# Substitutions in a minibinder against a Haliotis protein

The target is SH3 domain-binding glutamic acid-rich-like protein 3 isoform X1, from Haliotis.

Target sequence: MSSEDAQIRVFVSSMSANSTTVNQQKNIEQVLEAKRVNFIKIDIASNSESKDEMRTIMGDEHGLAPQICNGNVYCGNYETFAEANEAGTLFDFLKLPNPNQEQS

Starting binder sequence: SYSSMESAKLIDKIYEKLKPYFLSGGKEKSAEEILNEAKEIIEKIKLSEKDKFFFFDEVVEFVRDFEKERNAEKVIEALEKFLNFMKEKAKQQ

Here is the predicted structure of the unmutated complex.
């Protein structure tokens, strides 16, 4: 695994009043922690530059949190994340090498 | 001065419009009406054009969050946190 391109970034909103968004963000974090995936959270509600960066990576000027990226490469939103997790293809979704320990 | 004190007053004015909108259940104004009023005020704040767009974009999110869940107290709490952040950002102008 190359260190320069393997940083998972989860764009979140810390100021969302939408319970669906809040729950989706919590679920992403819990799943990534359980799978021992290193990631950072980036708050778009307190940083306009981060919100612009998320939207640029997505190619969508109207994109909303949460979104998952690997470096500057867009992985997907909560729906596609959850589908990949259910299907056992999470590392493919994250564009990471499949470790020997993930065998679904 | 027009700088940080005037920006804070304008941001308070946005709060004074949005809070009653949420508390009334959106029954006295349409979402379009309240968003237009907020946009007019945001345009007067001493912020970059990028930060004005960001500000308005987040206000739209608060209105949409309210329409989905109808929880005025939760939206108002989140709004207060955000408006305080924007007051600090406006001071840096």
């Amino acid at each position: 695994m190359s260190s320069e391109d393997a940083q998972i970034r989860v764009f979140v909103s810390s100021m969302s009043a939408n319970s669906t968004t809040v729950n989706q963000q919590k679920n992403i974090e819990q799943v990534l922690e359980a799978k021992r995936v290193n990631f950072i959270k980036i708050d778009i509600a307190s940083n306009s530059e981060s919100k612009d960066e998320m939207r640029t990576i997505m190619g969508d000027e109207h994109g909303l949190a949460p979104q998952i990226c690997n470096g500057n490469v867009y992985c997907g939103n909560y729906e596609t994340f959850a589908e990949a997790n259910e299907a056992g293809t999470l590392f493919d979704f994250l564009k990471l090498p499949n470790p020997n320990q993930e065998q679904s | 001065s027009y700088s940080s004190m005037e920006s804070a007053k304008l941001i308070d004015k946005i709060y004074e419009k949005l809070k009653p909108y949420f508390l009334s259940g959106g029954k006295e104004k349409s979402a379009e009406e309240i968003l237009n009023e907020a946009k007019e005020i945001i345009e007067k704040i001493k912020l970059s054009e990028k930060d004005k767009f960001f500000f308005f974009d987040e206000v739209v999110e608060f209105v949409r969050d309210f329409e989905k869940e109808r929880n005025a107290e939760k939206v108002i709490e989140a709004l207060e946190k955000f408006l305080n952040f924007m007051k600090e950002k406006a001071k840096q102008q």

All structures and outcomes here are computed predictions, not measurements.

1. What does K81R do, given that the binder's K81, on helix 4, rests against the target's M15? The variant ranks about the same, so the starting design remains the parent, the design on which the next trial builds. Arginine only grazes target S14 and M15, and one long, positive side chain seems to serve much like the other.

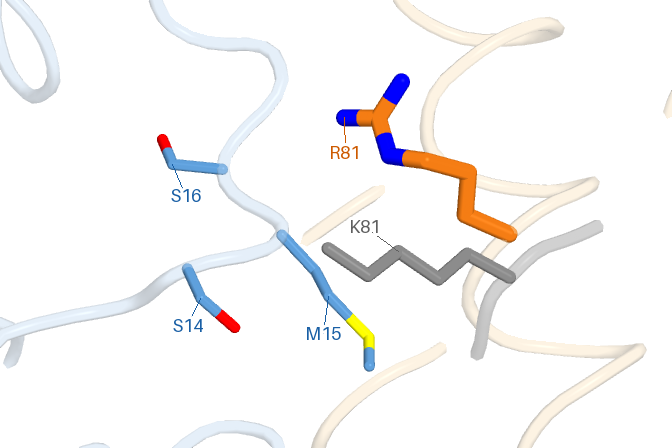
K81R near target S14, M15 and S16, with the old side chain gray, the new one orange and target residues blue. Only one of the repeated predictions is pictured each time, with dashes for its possible hydrogen bonds; the text counts only contacts that most of the models share.

2. The binder's E58, on helix 3, forms a salt bridge with target K51, so how does E58H fare? It ranks far better and becomes the parent. Histidine hydrogen-bonds to the backbone of target M15 and lies against A45. A polar ring probably fits this spot better than an acid, especially as binder D57 already offers target K51 a negative partner.

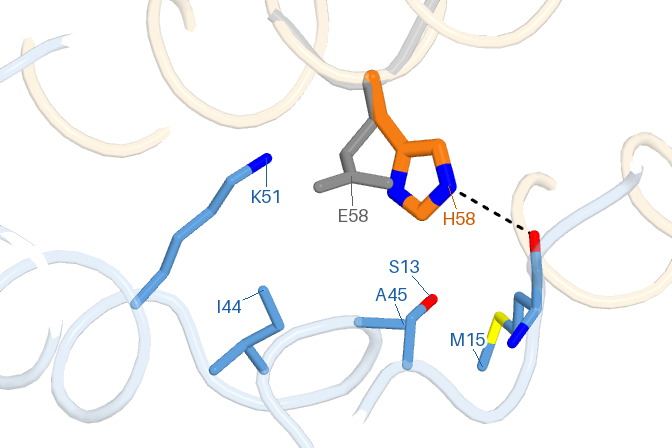
E58H with target M15, A45 and K51.

3. Binder F82 leans on target M15; what happens with F82L? The design ranks far worse and is dropped. It has no reliably predicted placement on the target, so there are no new contacts to read. Aromatic rings pair well with methionine, and the smaller leucine may be unable to reproduce that fit.

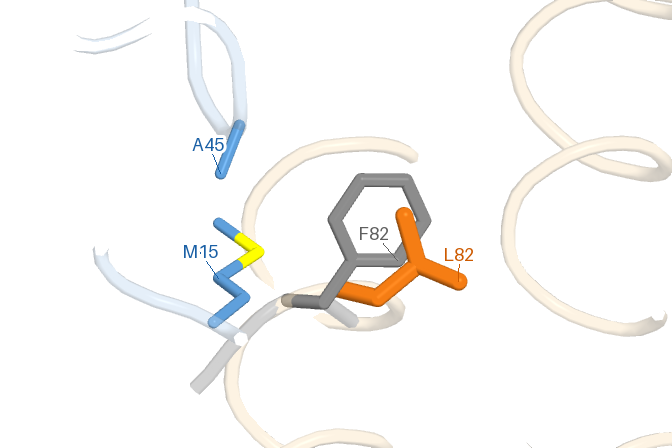
F82L beside target M15 and A45.

4. What about A78N, where the binder's small alanine touches target A17? This ranks far worse, and the parent stays. The complex cannot be modelled with confidence. Perhaps the larger, polar side chain is hard to accommodate among this parent's surrounding residues.

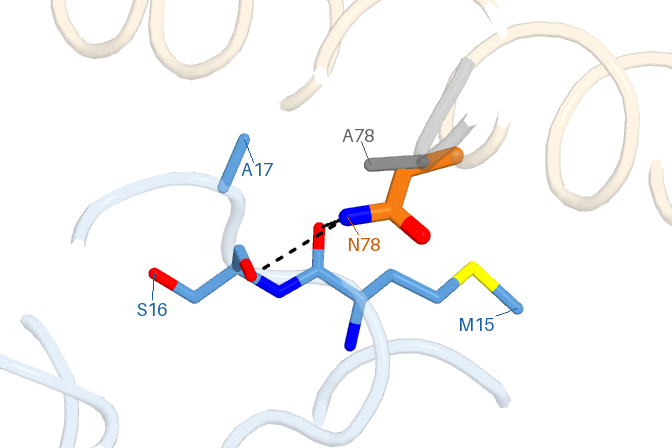
A78N with target M15, S16 and A17.

5. How does F62Y+A78N+F85L compare, when binder F62 skims target M15, A78 touches target A17, and F85 meets target M15 and S46? It ranks better, and all three substitutions carry forward. Y62 hydrogen-bonds to the target's M15 backbone and touches A17, N78 lies along target M15 to A17, and L85 keeps the phenylalanine's partners. Binder H58 shifts its hydrogen bond from target M15 to K51. Since A78N alone ranks far worse, its effect evidently depends on its neighbours; the smaller L85 may give it room.

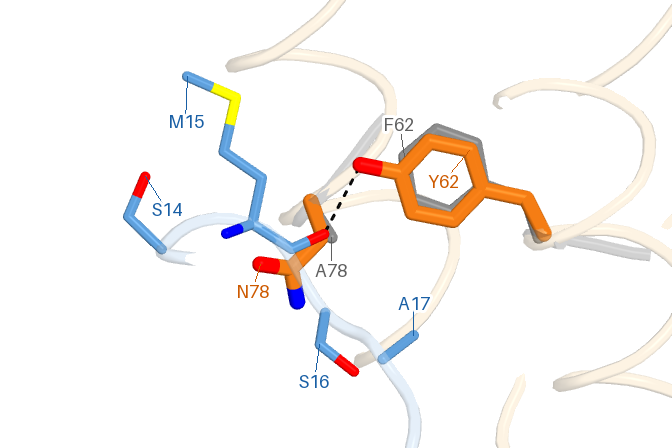
A78N and F62Y along target S14 to A17.

6. With binder D65 against target A17 and N18, and binder K74 against target A17, what follows from D65N+K74M? The pair ranks better and gives the new parent. N65 hydrogen-bonds to target N18 and the A17 backbone, while M74 contacts target A17 and S19. Binder H58 loses its bond to target K51, and binder N78 leaves target A17. Neutral side chains plausibly suit this uncharged stretch, though neither substitution is tested alone.

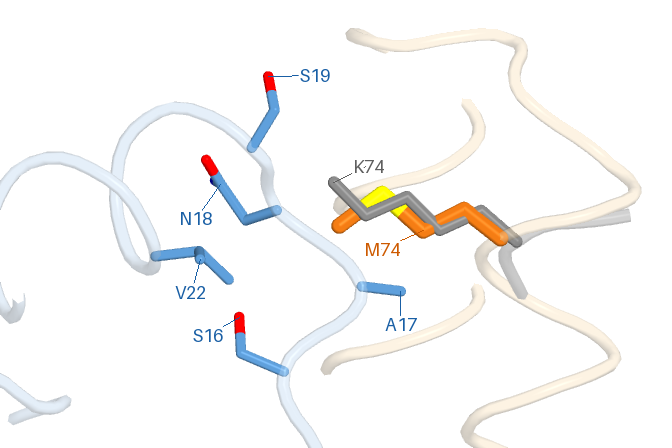
K74M near target A17, N18 and S19.

7. Binder K81 still sits against target M15; what does K81P bring? It ranks worse, so lysine stays. Proline makes only faint contact with M15, and binder L85 loses that residue. Binder N78 no longer rests on target S16, and binder N65 trades its bond to the target's A17 backbone for simple contact. Proline lacks a backbone NH and may distort helix 4, which would explain the spread of changes.

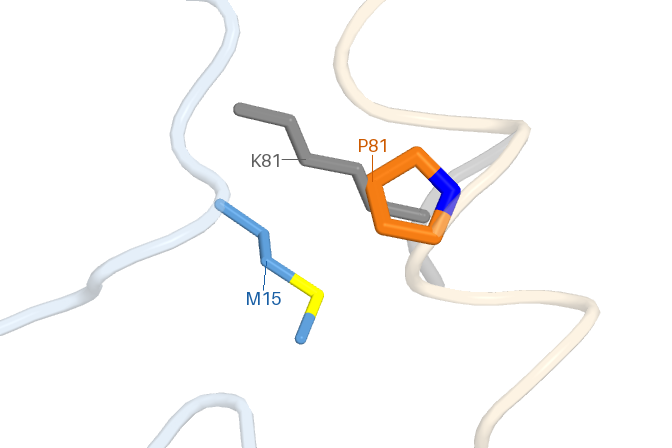
K81P beside target M15.

8. What comes of N78D, where the binder's asparagine touches target M15 and S16 and hydrogen-bonds to the S16 backbone? The ranking is essentially unchanged, and the parent keeps N78. Aspartate contacts target M15 and A17 and bonds to the A17 backbone, while binder N65 moves its bond from that backbone to the one at target S16. Similar size and rearranged hydrogen bonds may explain the even result.

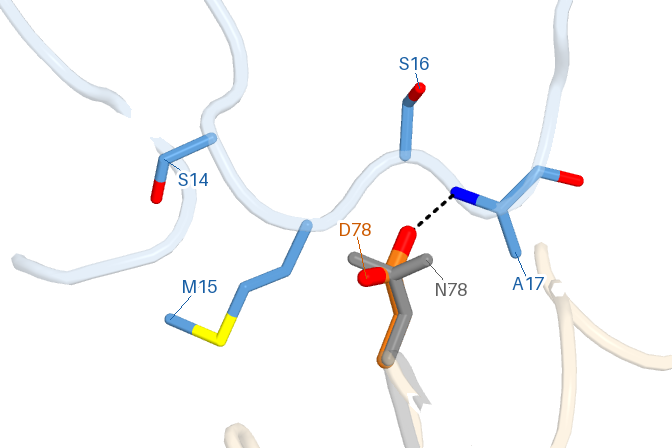
N78D along target S14 to A17.

9. Binder M74 touches target A17 and S19, while binder E77 has no lasting target contact; where does M74K+E77K land? It ranks far worse and is discarded, with no dependable model of the complex. Earlier parents tolerate K74, so suspicion falls on the charge reversal at 77 or on the combined gain in positive charge, but the trial cannot separate these.

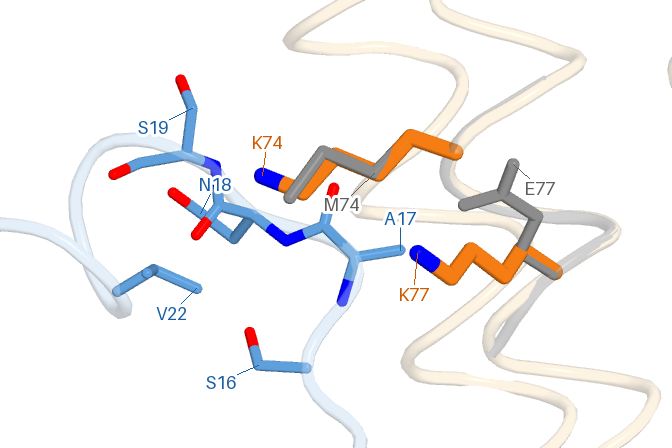
M74K+E77K laid onto the parent's pose, near target A17, N18 and S19.

10. What is the effect of D51E+F54L+K89R, given that binder D51 hydrogen-bonds to target S48, F54 lies across target A45, N47, S48 and K51, and K89 brushes target S46? The variant ranks far worse and is not kept. Its position on the target is uncertain. Losing the broad face of F54 is a plausible cause, although either accompanying substitution could contribute.

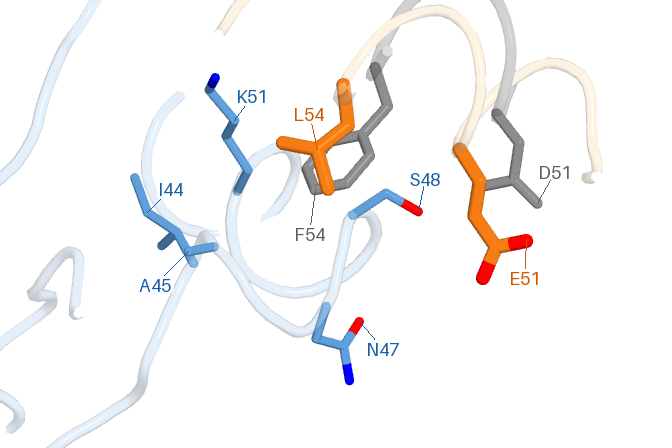
F54L and D51E with target A45, N47, S48 and K51.

11. Binder E61 rests on target L64, and binder F82 on target M15; how does E61R+F82W turn out? It ranks far worse, leaving the parent in place. No trustworthy arrangement emerges. Arginine may be repelled by the target's nearby K51 and R55, and tryptophan may be too bulky for a site that phenylalanine fits.

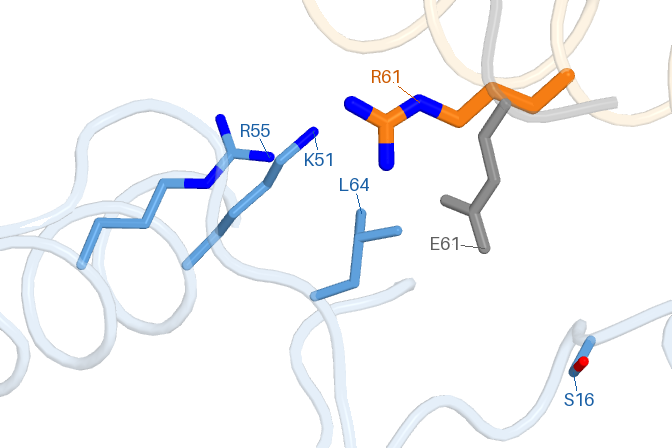
E61R near target K51, R55 and L64.

12. What does D57Q do where the binder's aspartate forms salt bridges with target K51 and R55? The design ranks far worse, so D57 stays. Glutamine finds no stable partner on the target. Binder F54 also loses target K51, and binder N65 loses its hydrogen bonds to target A17 and N18. This single substitution suggests that the aspartate's charge pairing helps position the wider interface.

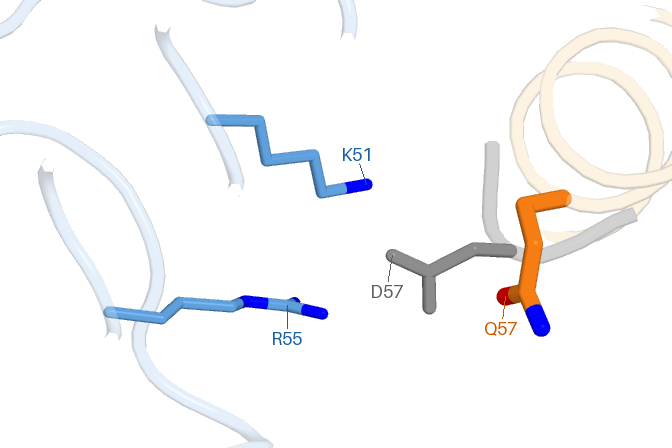
D57Q with target K51 and R55.

13. And F54L+Y62W, when binder F54 covers target A45, N47, S48 and K51, and binder Y62 bonds to the target's M15 backbone and touches A17? This ranks far worse and is set aside. The prediction does not settle on a bound arrangement. Both trials containing F54L fare poorly, which hints that its ring matters, but crowding by W62 is also possible.

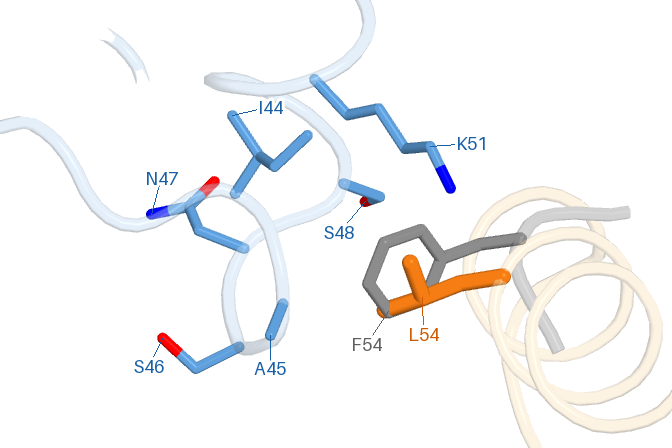
F54L beside target A45, N47, S48 and K51.

14. How does K44E+N78A+L85F fare, with binder K44 lacking a regular target contact, N78 touching target M15 and bonding to the S16 backbone, and L85 meeting target M15 and S46? It ranks far worse, and the parent stands. E44 likewise has no steady partner, A78 touches only target A17, and F85 keeps the leucine's contacts. The bond to S16 disappears, as does binder N65's bond to target A17, although binder H58 regains target K51. Those lost backbone bonds may matter, but an effect of charge at 44 or bulk at 85 cannot be excluded.

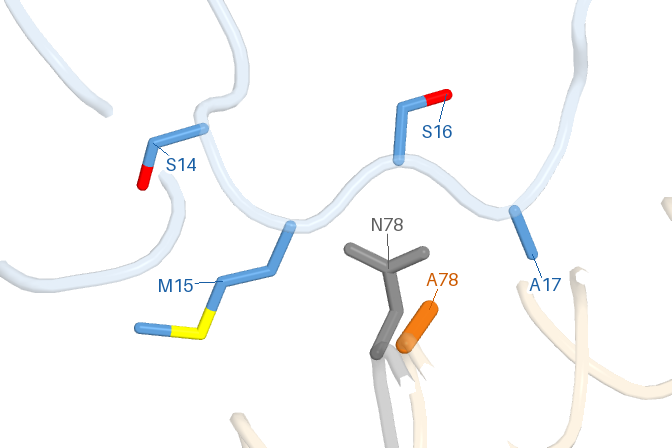
N78A with target M15, S16 and A17.

15. Binder D57 pairs with target K51 and R55, and binder N78 engages target M15 and S16; what results from D57R+N78Y? The combination ranks far worse and is dropped, without a credible placement on the target. Arginine would face like charges, a likely penalty in light of D57Q, and tyrosine may also crowd the target's loop.

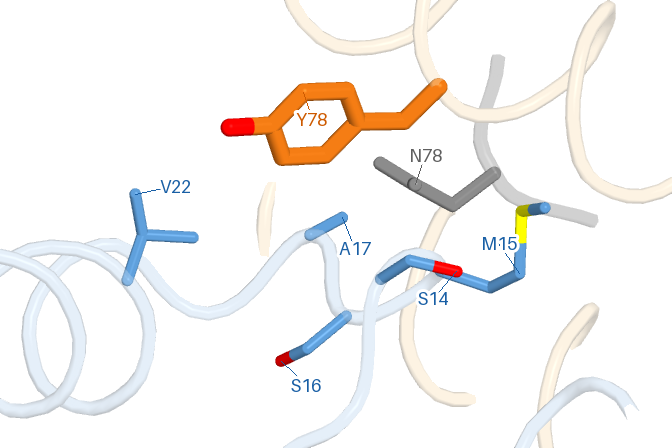
N78Y near target S14 to A17 and V22.

16. Where does H58M+N78Q+L85A rank, when binder H58 touches target A45, N78 meets target M15 and bonds to the S16 backbone, and L85 contacts target M15 and S46? It ranks worse and is not carried forward. M58 still reaches target A45, Q78 lies along target M15 to A17 without the hydrogen bond, and A85 scarcely reaches target M15. The missing bond and thinner packing are reasonable suspects, though no substitution is isolated.

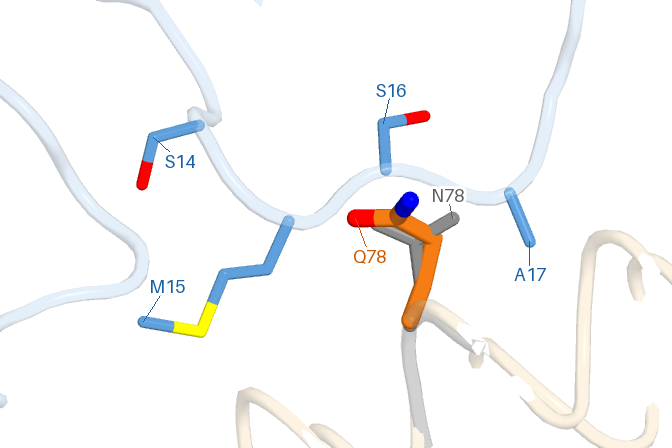
N78Q along target S14 to A17.

17. What happens with Y62F+E69P, given that binder Y62 bonds to the target's M15 backbone and touches A17, while E69, in a binder loop, hydrogen-bonds to the backbone and side chain of target S19? The design ranks better and becomes the parent. F62 keeps target A17, and P69 has no persistent target contact. Binder H58 now touches target M15 and takes over the bond to its backbone. Binder N65 exchanges its earlier bonds for one from its own backbone to target N18, and binder F54 loses target A45. Histidine may make the tyrosine hydroxyl dispensable, and proline may stiffen the loop, but the contacts alone do not explain the gain.

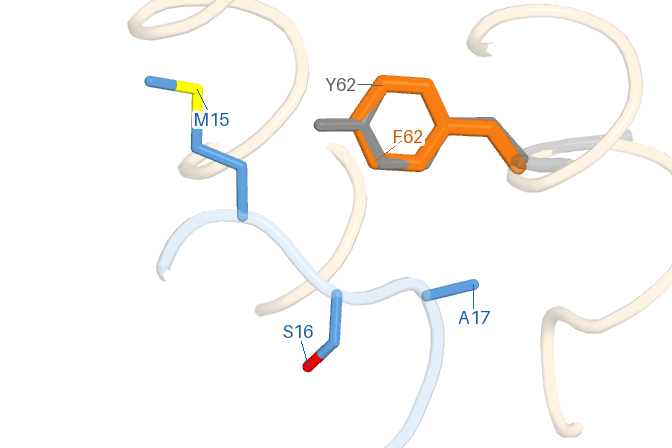
Y62F with target M15, S16 and A17.

18. With binder D57 bridging target K51 and R55, and binder E61 against target L64, what does D57E+E61Q do? It ranks far worse, so the parent is retained. E57 keeps the salt bridges and Q61 still meets L64. Binder F54 loses target K51, while binder F62 gains target M15 and binder E67 bonds to target S19. These contacts do not account for so large a drop; side-chain length at 57 or negative charge at 61 may matter.

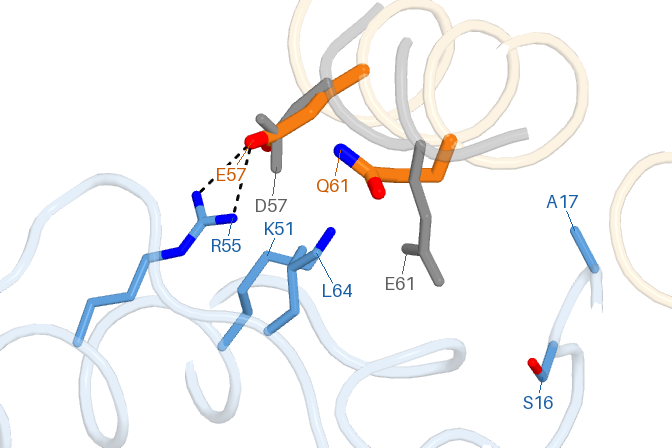
D57E+E61Q near target K51, R55 and L64.

The best design overall comes from trial 17 and ranks far better than the start, with a confidently predicted interface. It carries E58H+D65N+E69P+K74M+A78N+F85L, position 62 having returned to phenylalanine.

Final binder sequence: SYSSMESAKLIDKIYEKLKPYFLSGGKEKSAEEILNEAKEIIEKIKLSEKDKFFFFDHVVEFVRNFEKPRNAEMVIENLEKFLNLMKEKAKQQ

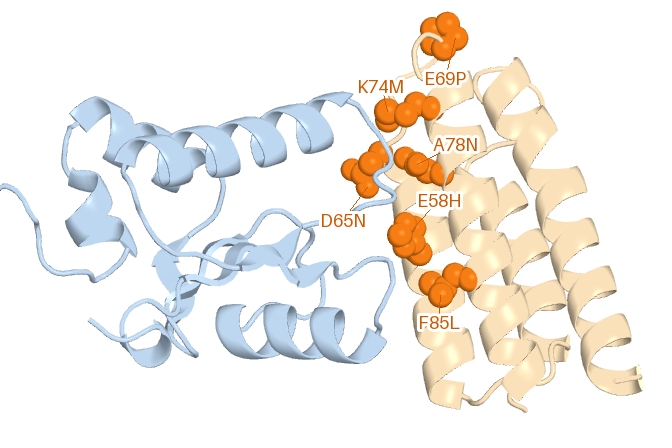
The whole final complex, with the target pale blue, the binder pale orange and side chains that differ from the start as orange spheres.

What, then, does this target want from a binder? On helix 3, the predictions favor aspartate at 57 facing target K51 and R55, and histidine at 58 between target M15 and A45. On helix 4, they favor phenylalanine at 82 against target M15. Single substitutions support each of these choices. Grouped substitutions suggest, less firmly, keeping binder F54 across target N47, S48 and K51, and binder E61 beside target L64.

Along the target's uncharged stretch from M15 to S19, the predictions favor mostly neutral partners: binder F62 and M74 for packing, and N65 and N78 for hydrogen bonds, with aspartate about equal at 78. N78 is favored in company with L85, which meets target S46, and P69 in company with F62. The predictions disfavor neutralizing 57, shrinking 82 to leucine and placing proline at 81. They also disfavor combinations that add positive charge, introduce tryptophan at 62 or 82, or remove the ring at 54, and even the mild-looking pair D57E+E61Q.